# Substitutions at a nanobody interface with a ChrR cupin-like protein

The target is a ChrR cupin-like domain protein from Burkholderiaceae.

Target sequence: MTHKDIAIHEANAGRRLHTIEEHAWAPMLIEGTRHPGFWIIPIVDDESGAWTSYWMRLDAGAKSLFHTHASTELLFVMDGIYTDQDGTDFSPRQAVTYPAGTSHWSHSREGCTVLVVTNAESTL

Starting nanobody sequence: EVQLVESGGGLVQAGGSLRLFCAASGFKVSEKAIAWLRQAPGKRREWVALIDLDDETVYADSVKDRFTISRDNAKNTVSLQMNSLKPEDTAIYFCARWSLTIALLWGQGTQVTVSS

Predicted starting complex, target first:
């Protein structure tokens, strides 16, 4: 067997680099209305995809609405502290998963940046 | 059929003004959050301005105090007033219905070119 017998799919074909850029933070909406203190940068937003992912930033003091996770949600803390309604803090390098059907609200006293991954849900 | 059509683009000298229009058909602009985005050559599309269902407006830092988004429900349009234009504002400008993760409906865009 020679090195030429192995077909290699170039990793750079179709890859996309996603970097947090301060000018790219866009307002997060909930059902068409501005969600104050919440900002997103989309990563995967393909309508044909089975999942979605975005960077999310919470301003200091931001609080979410009470909400139910329609699908399993993974949240990874990049920076700052993400605090759940029961007072549990999640720190950088921690990941939390929320099973579909669970409900809560969350907040960040000093602000935070997180990565969110969940299944795509059609609303249109 | 559901459509968004942008107009009002053109060539303008730095410091000048333009007003862009986004005409909607097939839905009411009063019932959707609408955003303006732009794409400069070789760059990713970026949001510029947004007006939500409560008429709350939000602007990207690069255009704050220079651009104004507004909604005209009677004409079923959204507009973007652009003042104090800079060469860095040169881009194709799009309007879109805006949702949680992505803009879900795009127009064809209108070119704005700001010469120094």
């Amino acid at each position: 067997m020679t090195h030429k017998d192995i077909a290699i799919h170039e990793a750079n074909a179709g890859r996309r680099l996603h970097t947090i850029e301060e000018h790219a933070w866009a307002p997060m909406l909930i059902e068409g209305t501005r969600h104050p203190g919440f900002w997103i940068i989309p990563i995967v937003d393909d309508e044909s995809g089975a999942w979605t992912s975005y960077w999310m930033r919470l301003d200091a003091g931001a609080k979410s609405l009470f909400h139910t996770h329609a699908s399993t949600e993974l949240l990874f803390v990049m920076d700052g502290i993400y605090t759940d309604q029961d007072g549990t803090d999640f720190s950088p390098r921690q990941a939390v998963t929320y099973p579909a059907g669970t409900s809560h609200w969350s907040h960040s006293r000093e602000g935070c940046t997180v990565l969110v991954v969940t299944n795509a849900e059609s609303t249109l | 059929e559901v459509q968004l059509v942008e107009s009002g683009g053109g060539l303008v000298q730095a410091g000048g003004s333009l007003r862009l229009f986004c005409a909607a058909s097939g839905f009411k602009v009063s019932e959707k959050a609408i955003a303006w985005l732009r794409q400069a050559p070789g760059k990713r599309r970026e949001w510029v301005a947004l007006i939500d269902l409560d008429d709350e407006t939000v602007y990207a830092d690069s255009v704050k105090d220079r651009f104004t988004i507004s909604r005209d429900n009677a004409k079923n349009t959204v507009s973007l007033q652009m003042n104090s234009l800079k060469p860095e504002d040169t881009a194709i400008y799009f309007c879109a219905r805006w949702s949680l993760t992505i803009a879900l409906l795009w127009g064809q865009g209108t070119q704005v070119t700001v010469s120094s």

The site centres on the target loop from W25 to R34, with strand residues I40, P42 and Y54 and the C-terminal tail also contributing. Numbering is sequential along each chain, not by an antibody scheme, and residues are the binder's unless labelled as target. All structures and effects come from computation, not experiment. Each candidate is built on and compared with the incumbent, the best design so far.

## CDR1 and CDR2 beside the target loop

Applied to the starting design, A33Q, L53S and D54H are predicted to strongly disfavor binding. A33 and L53 originally rest against target G32, while D54 grazes target T33. Glutamine may crowd the loop, but the candidate has no reliable pose to confirm this.

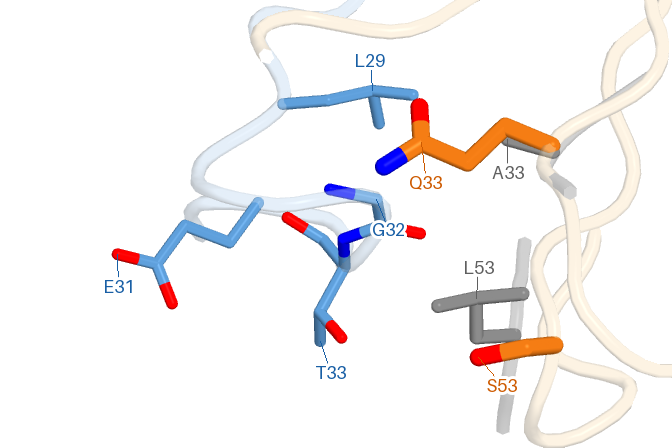
A33Q and L53S, overlaid on the earlier pose, with old side chains gray, new ones orange, and target L29, G32 and T33 blue. Only one of the repeated predictions is pictured each time, with dashes for its possible hydrogen bonds; the text follows the consensus of the predictions, so the two can differ.

## CDR3 and CDR2 across the loop and strands

The L100G, I102F, L104K variant is predicted to bind better and becomes the incumbent. G100 trades packing against target M28 for a backbone hydrogen bond with target L29. F102 adds target P42 to its contact with target D45, and K104 releases target L124. Backbone flexibility and aromatic packing may both contribute.

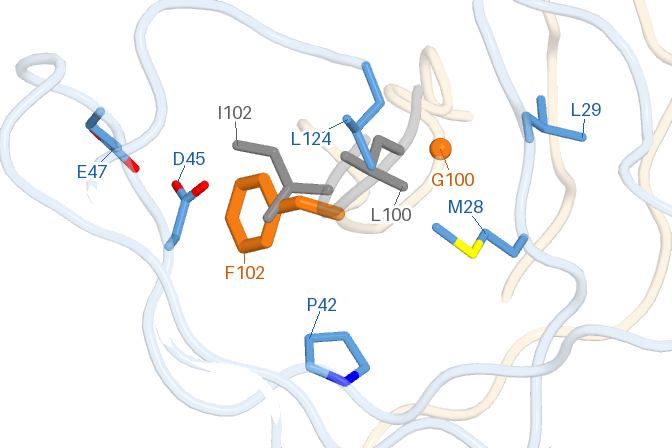
L100G and I102F with target M28, L29, P42 and D45.

One would expect the L53W, S99T, T101I variant to bind far more weakly than the incumbent. W53 adds contact with target E31, and position 99 stays unengaged. I101 keeps target Y54 but exchanges target I40 and L124 for target M28, possibly a poor trade.

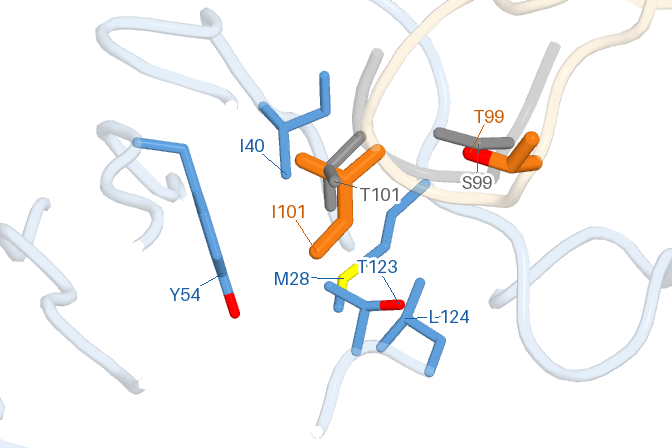
T101I and S99T with target M28, I40, Y54 and L124.

Introducing D52W, W98Y and T101Y gives a large predicted decline in binding. Y101 gains extensive contacts, including target I30, E121 and S122, but W52 loses the hydrogen bond to the target R34 backbone and Y98 packs less widely. The pose shifts, separating W47 from target W25 and L50 from target L29, which may outweigh the gains.

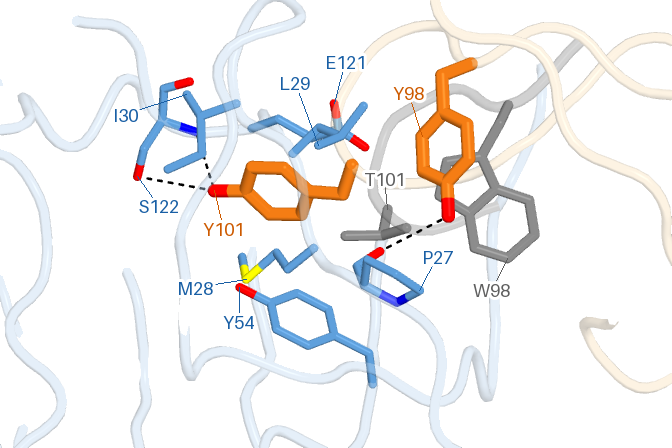
T101Y and W98Y with target P27, I30, Y54 and E121.

Applied to the incumbent, L53K, G100F and F102K are binding-neutral in the prediction. K53 preserves the backbone bond with target G32. F100 replaces the bond to target L29 with packing against target M28 and Y54, while K102 keeps target D45 but loses target P42. These changes appear to cancel, and the incumbent stays.

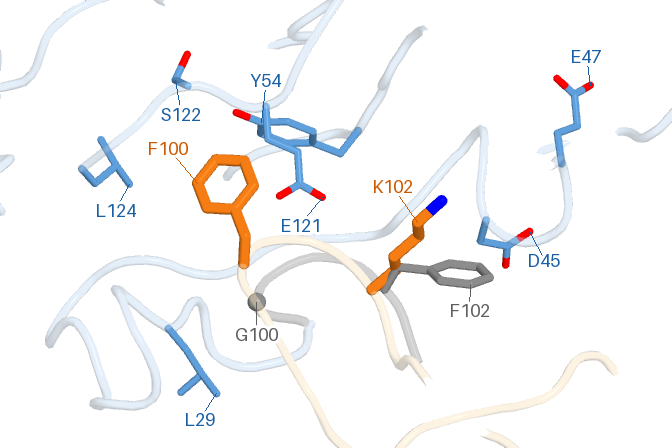
G100F and F102K with target L29, D45 and Y54.

The D52I, S99N, G100R variant binds worse, as modelled. R100 retains the backbone bond with target L29 and adds target M28, and N99 makes no lasting contact. The likelier cost is I52, whose nonpolar side chain cannot hydrogen-bond to the target R34 backbone.

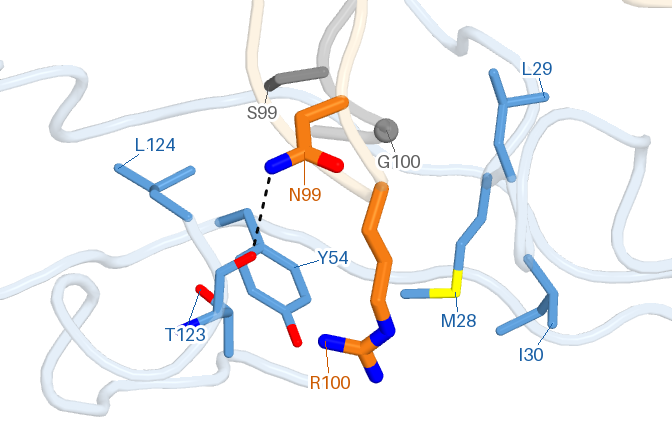
G100R and S99N with target M28, L29 and I30.

The D52R, L53R, W98R variant would be expected to bind far more weakly. The original residues hydrogen-bond to the backbone of target R34, G32 and P27, respectively. No dependable pose emerges, perhaps because three long cationic side chains fit poorly on a partly hydrophobic loop bearing its own arginine.

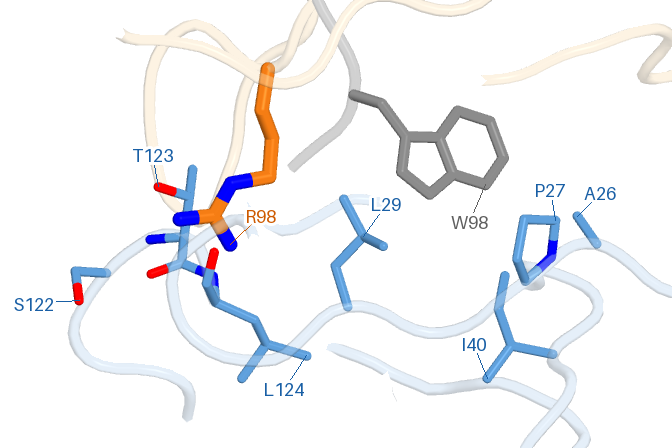
W98R, overlaid on the earlier pose, with target A26, P27, L29 and I40.

## CDR2 and its neighbours around target P27 and R34

With L50I, D52L and V58I comes a large decline in predicted binding. I50 loses target L29 and I58 loses target W39. L52 lies against the loop without aspartate's hydrogen bond, suggesting that hydrophobic contact alone does not replace shape and polar pairing.

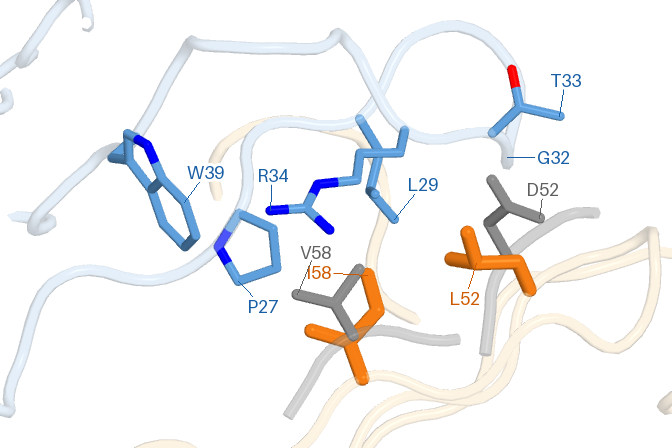
D52L and V58I with target P27, L29, R34 and W39.

Applied together, D52Y and S99L strongly disfavor computed binding. The candidate cannot be placed reliably. Because D52 bonds to target R34 and S99 has no regular partner, the bulky ring at 52 is the more plausible cause.

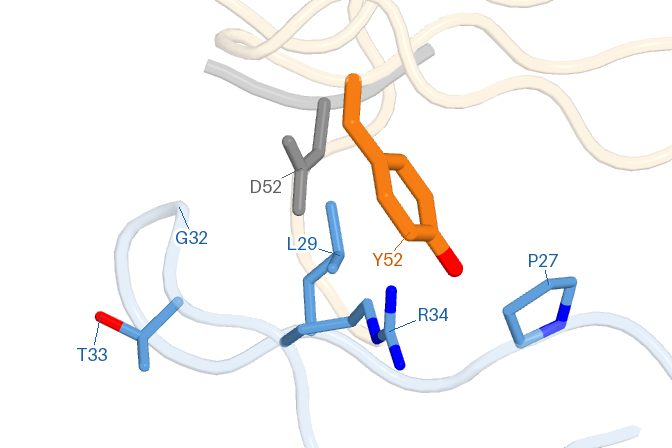
D52Y with target L29, T33 and R34.

The V58T, W98Y, F102N variant is predicted to bind about equally and is not retained. T58 loses target R34, and N102 loses target P42. Y98 gives up target A26 and I40 but preserves the hydrogen bond to target P27 and packing against target L29, so the smaller ring seems sufficient.

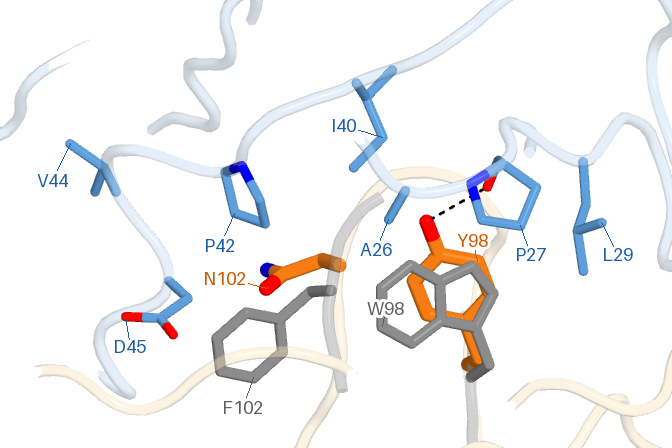
W98Y and F102N with target P27, L29, P42 and D45.

One would expect D52W, S99Y and F102D to weaken binding greatly. No trustworthy pose results. Tryptophan again removes the aspartate that bonds to target R34, and D102 could be repelled by target D45, which F102 contacts.

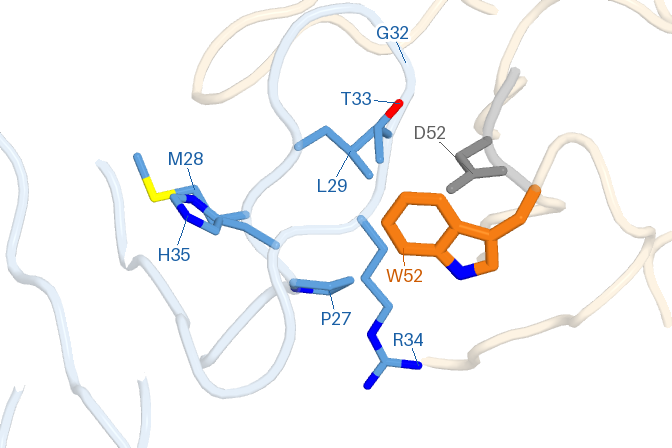
D52W with target G32, T33 and R34.

## Backbone contacts from target P27 to G32

Introducing L53I and W98Y produces essentially no shift in predicted binding, leaving the incumbent in place. I53 maintains the bond with target G32, which uses only main-chain atoms. Y98 still meets target L29. Hydrogen bonds to target P27 and L29 disappear, perhaps offset by a new one from D54 to target T33.

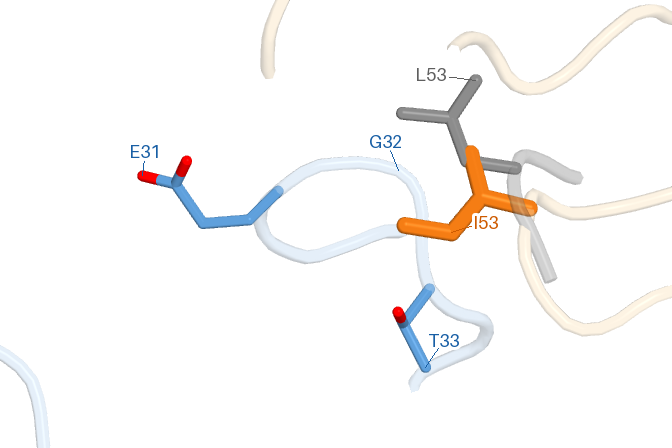
L53I with target E31, G32 and T33.

In the incumbent, D54Y, G100P and F102Y are predicted to disfavor binding sharply. Y54 settles against target T33, and Y102 exchanges target D45 for target I40. Proline lacks an amide hydrogen and restricts the backbone, which may explain the lost bond from position 100 to target L29. D52 and V58 also lose some loop packing.

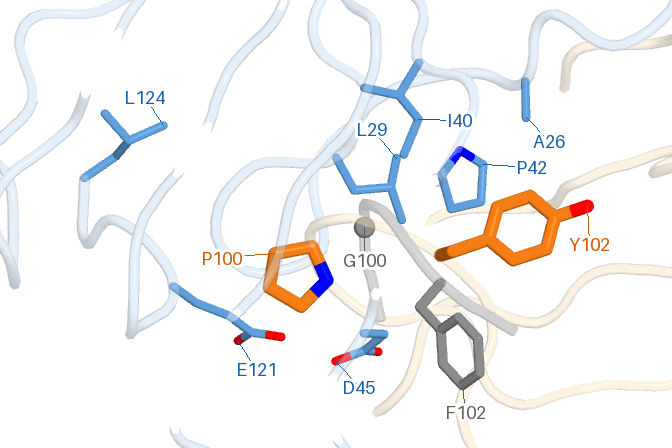
F102Y and G100P with target L29, I40, P42 and D45.

The A33G, L53I, W98Y variant binds better in the prediction and becomes the incumbent. I53 and Y98 keep the bonds to target G32 and P27, D54 bonds to target T33, and T101 takes over from G100 in pairing with target L29. Since L53I and W98Y alone are about neutral, A33G appears decisive in this combination. G33 only brushes target L29, so its direct contacts do not explain the gain.

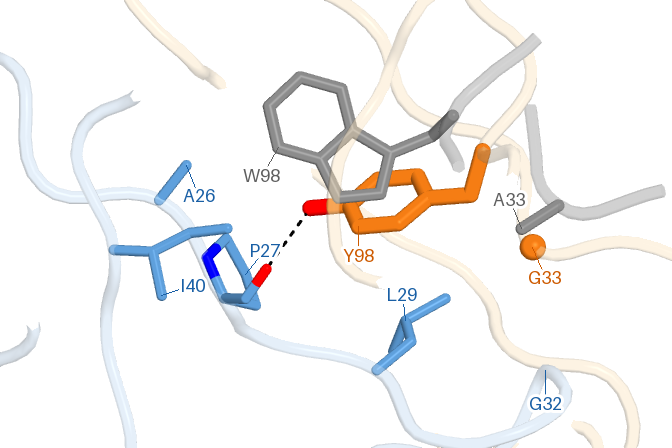
W98Y and A33G with target P27, L29 and G32.

## The target tail and the CDR2 edge

Compared with this incumbent, the D52T, T101Y variant is expected to bind more tightly, and it is carried forward. T52 gives up the bond to target R34 and only skims the loop. Y101 keeps threonine's contacts with target M28 and L29, adds packing against target I30, I40, Y54 and E121, and hydrogen-bonds with target E121 and S122. The ring plausibly bridges loop, strands and tail, and its earlier poor showing may reflect the accompanying D52W. Neither substitution is tested alone.

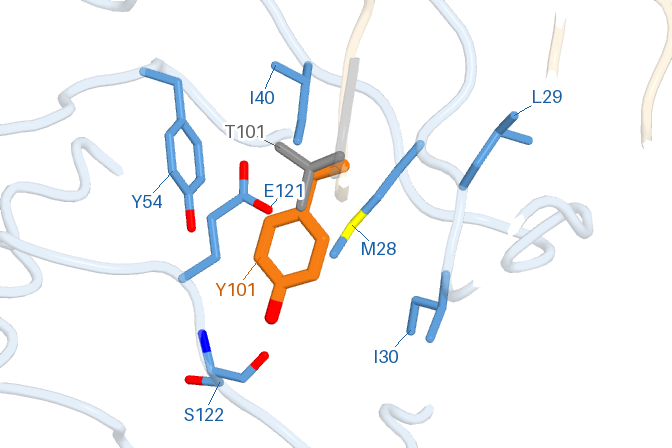
T101Y with target M28, I30, I40, Y54, E121 and S122.

Introducing T52Q and I53N brings a predicted decline in binding. Q52 restores a bond to the target R34 backbone, and N53 adds one to the target E31 backbone. However, positions 53 and 54 lose packing against target T33, and E56 loses its salt bridge with target R34. The new bonds may not repay these losses and the cost of desolvating two amides.

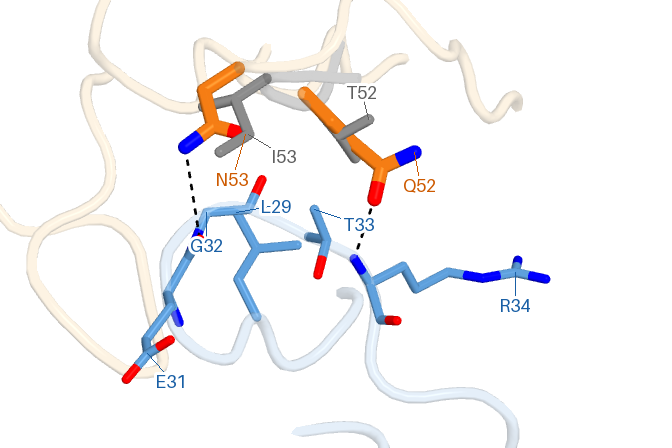
I53N and T52Q with target E31, G32, T33 and R34.

## The complete interface

The best design carries A33G, D52T, L53I, W98Y, L100G, T101Y, I102F and L104K. It has a confidently modelled interface and is predicted to bind far better than the start.

Final sequence: EVQLVESGGGLVQAGGSLRLFCAASGFKVSEKGIAWLRQAPGKRREWVALITIDDETVYADSVKDRFTISRDNAKNTVSLQMNSLKPEDTAIYFCARYSGYFAKLWGQGTQVTVSS

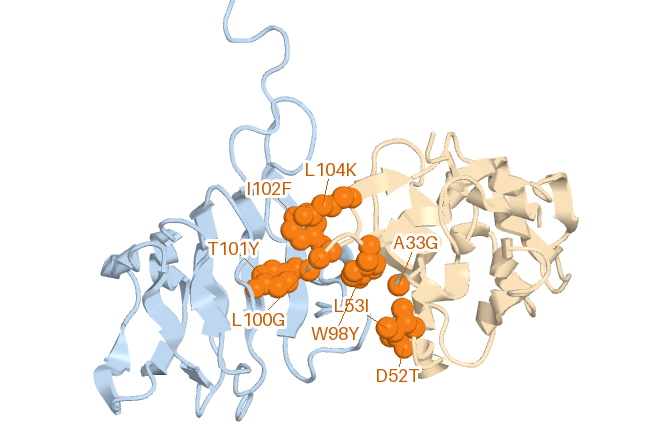
The final complex, with the target pale blue, the binder pale orange and substituted side chains as orange spheres.

The predictions favor a binder that covers the target loop's hydrophobic residues while hydrogen-bonding to its backbone. W47, L50 and V58 surround target P27, and tryptophan or tyrosine at 98 bonds to it. Position 53 pairs with target G32 through its main chain and accommodates leucine, isoleucine or lysine. Nearby, small residues are favored: glycine at 33, and aspartate or, alongside Y101, threonine at 52.

In CDR3, the favored arrangement combines glycine at 100, tyrosine at 101 and phenylalanine at the more tolerant position 102, with both rings against target I40 and Y54. R44, E56 and K104 supply complementary charges for target E21, R34 and E121, respectively.

The predictions argue against large or purely hydrophobic residues at 52, proline at 100, arginines clustered along the loop, and polar bonds gained at the expense of packing. Each of these cautions is inferred from substitutions made in combination.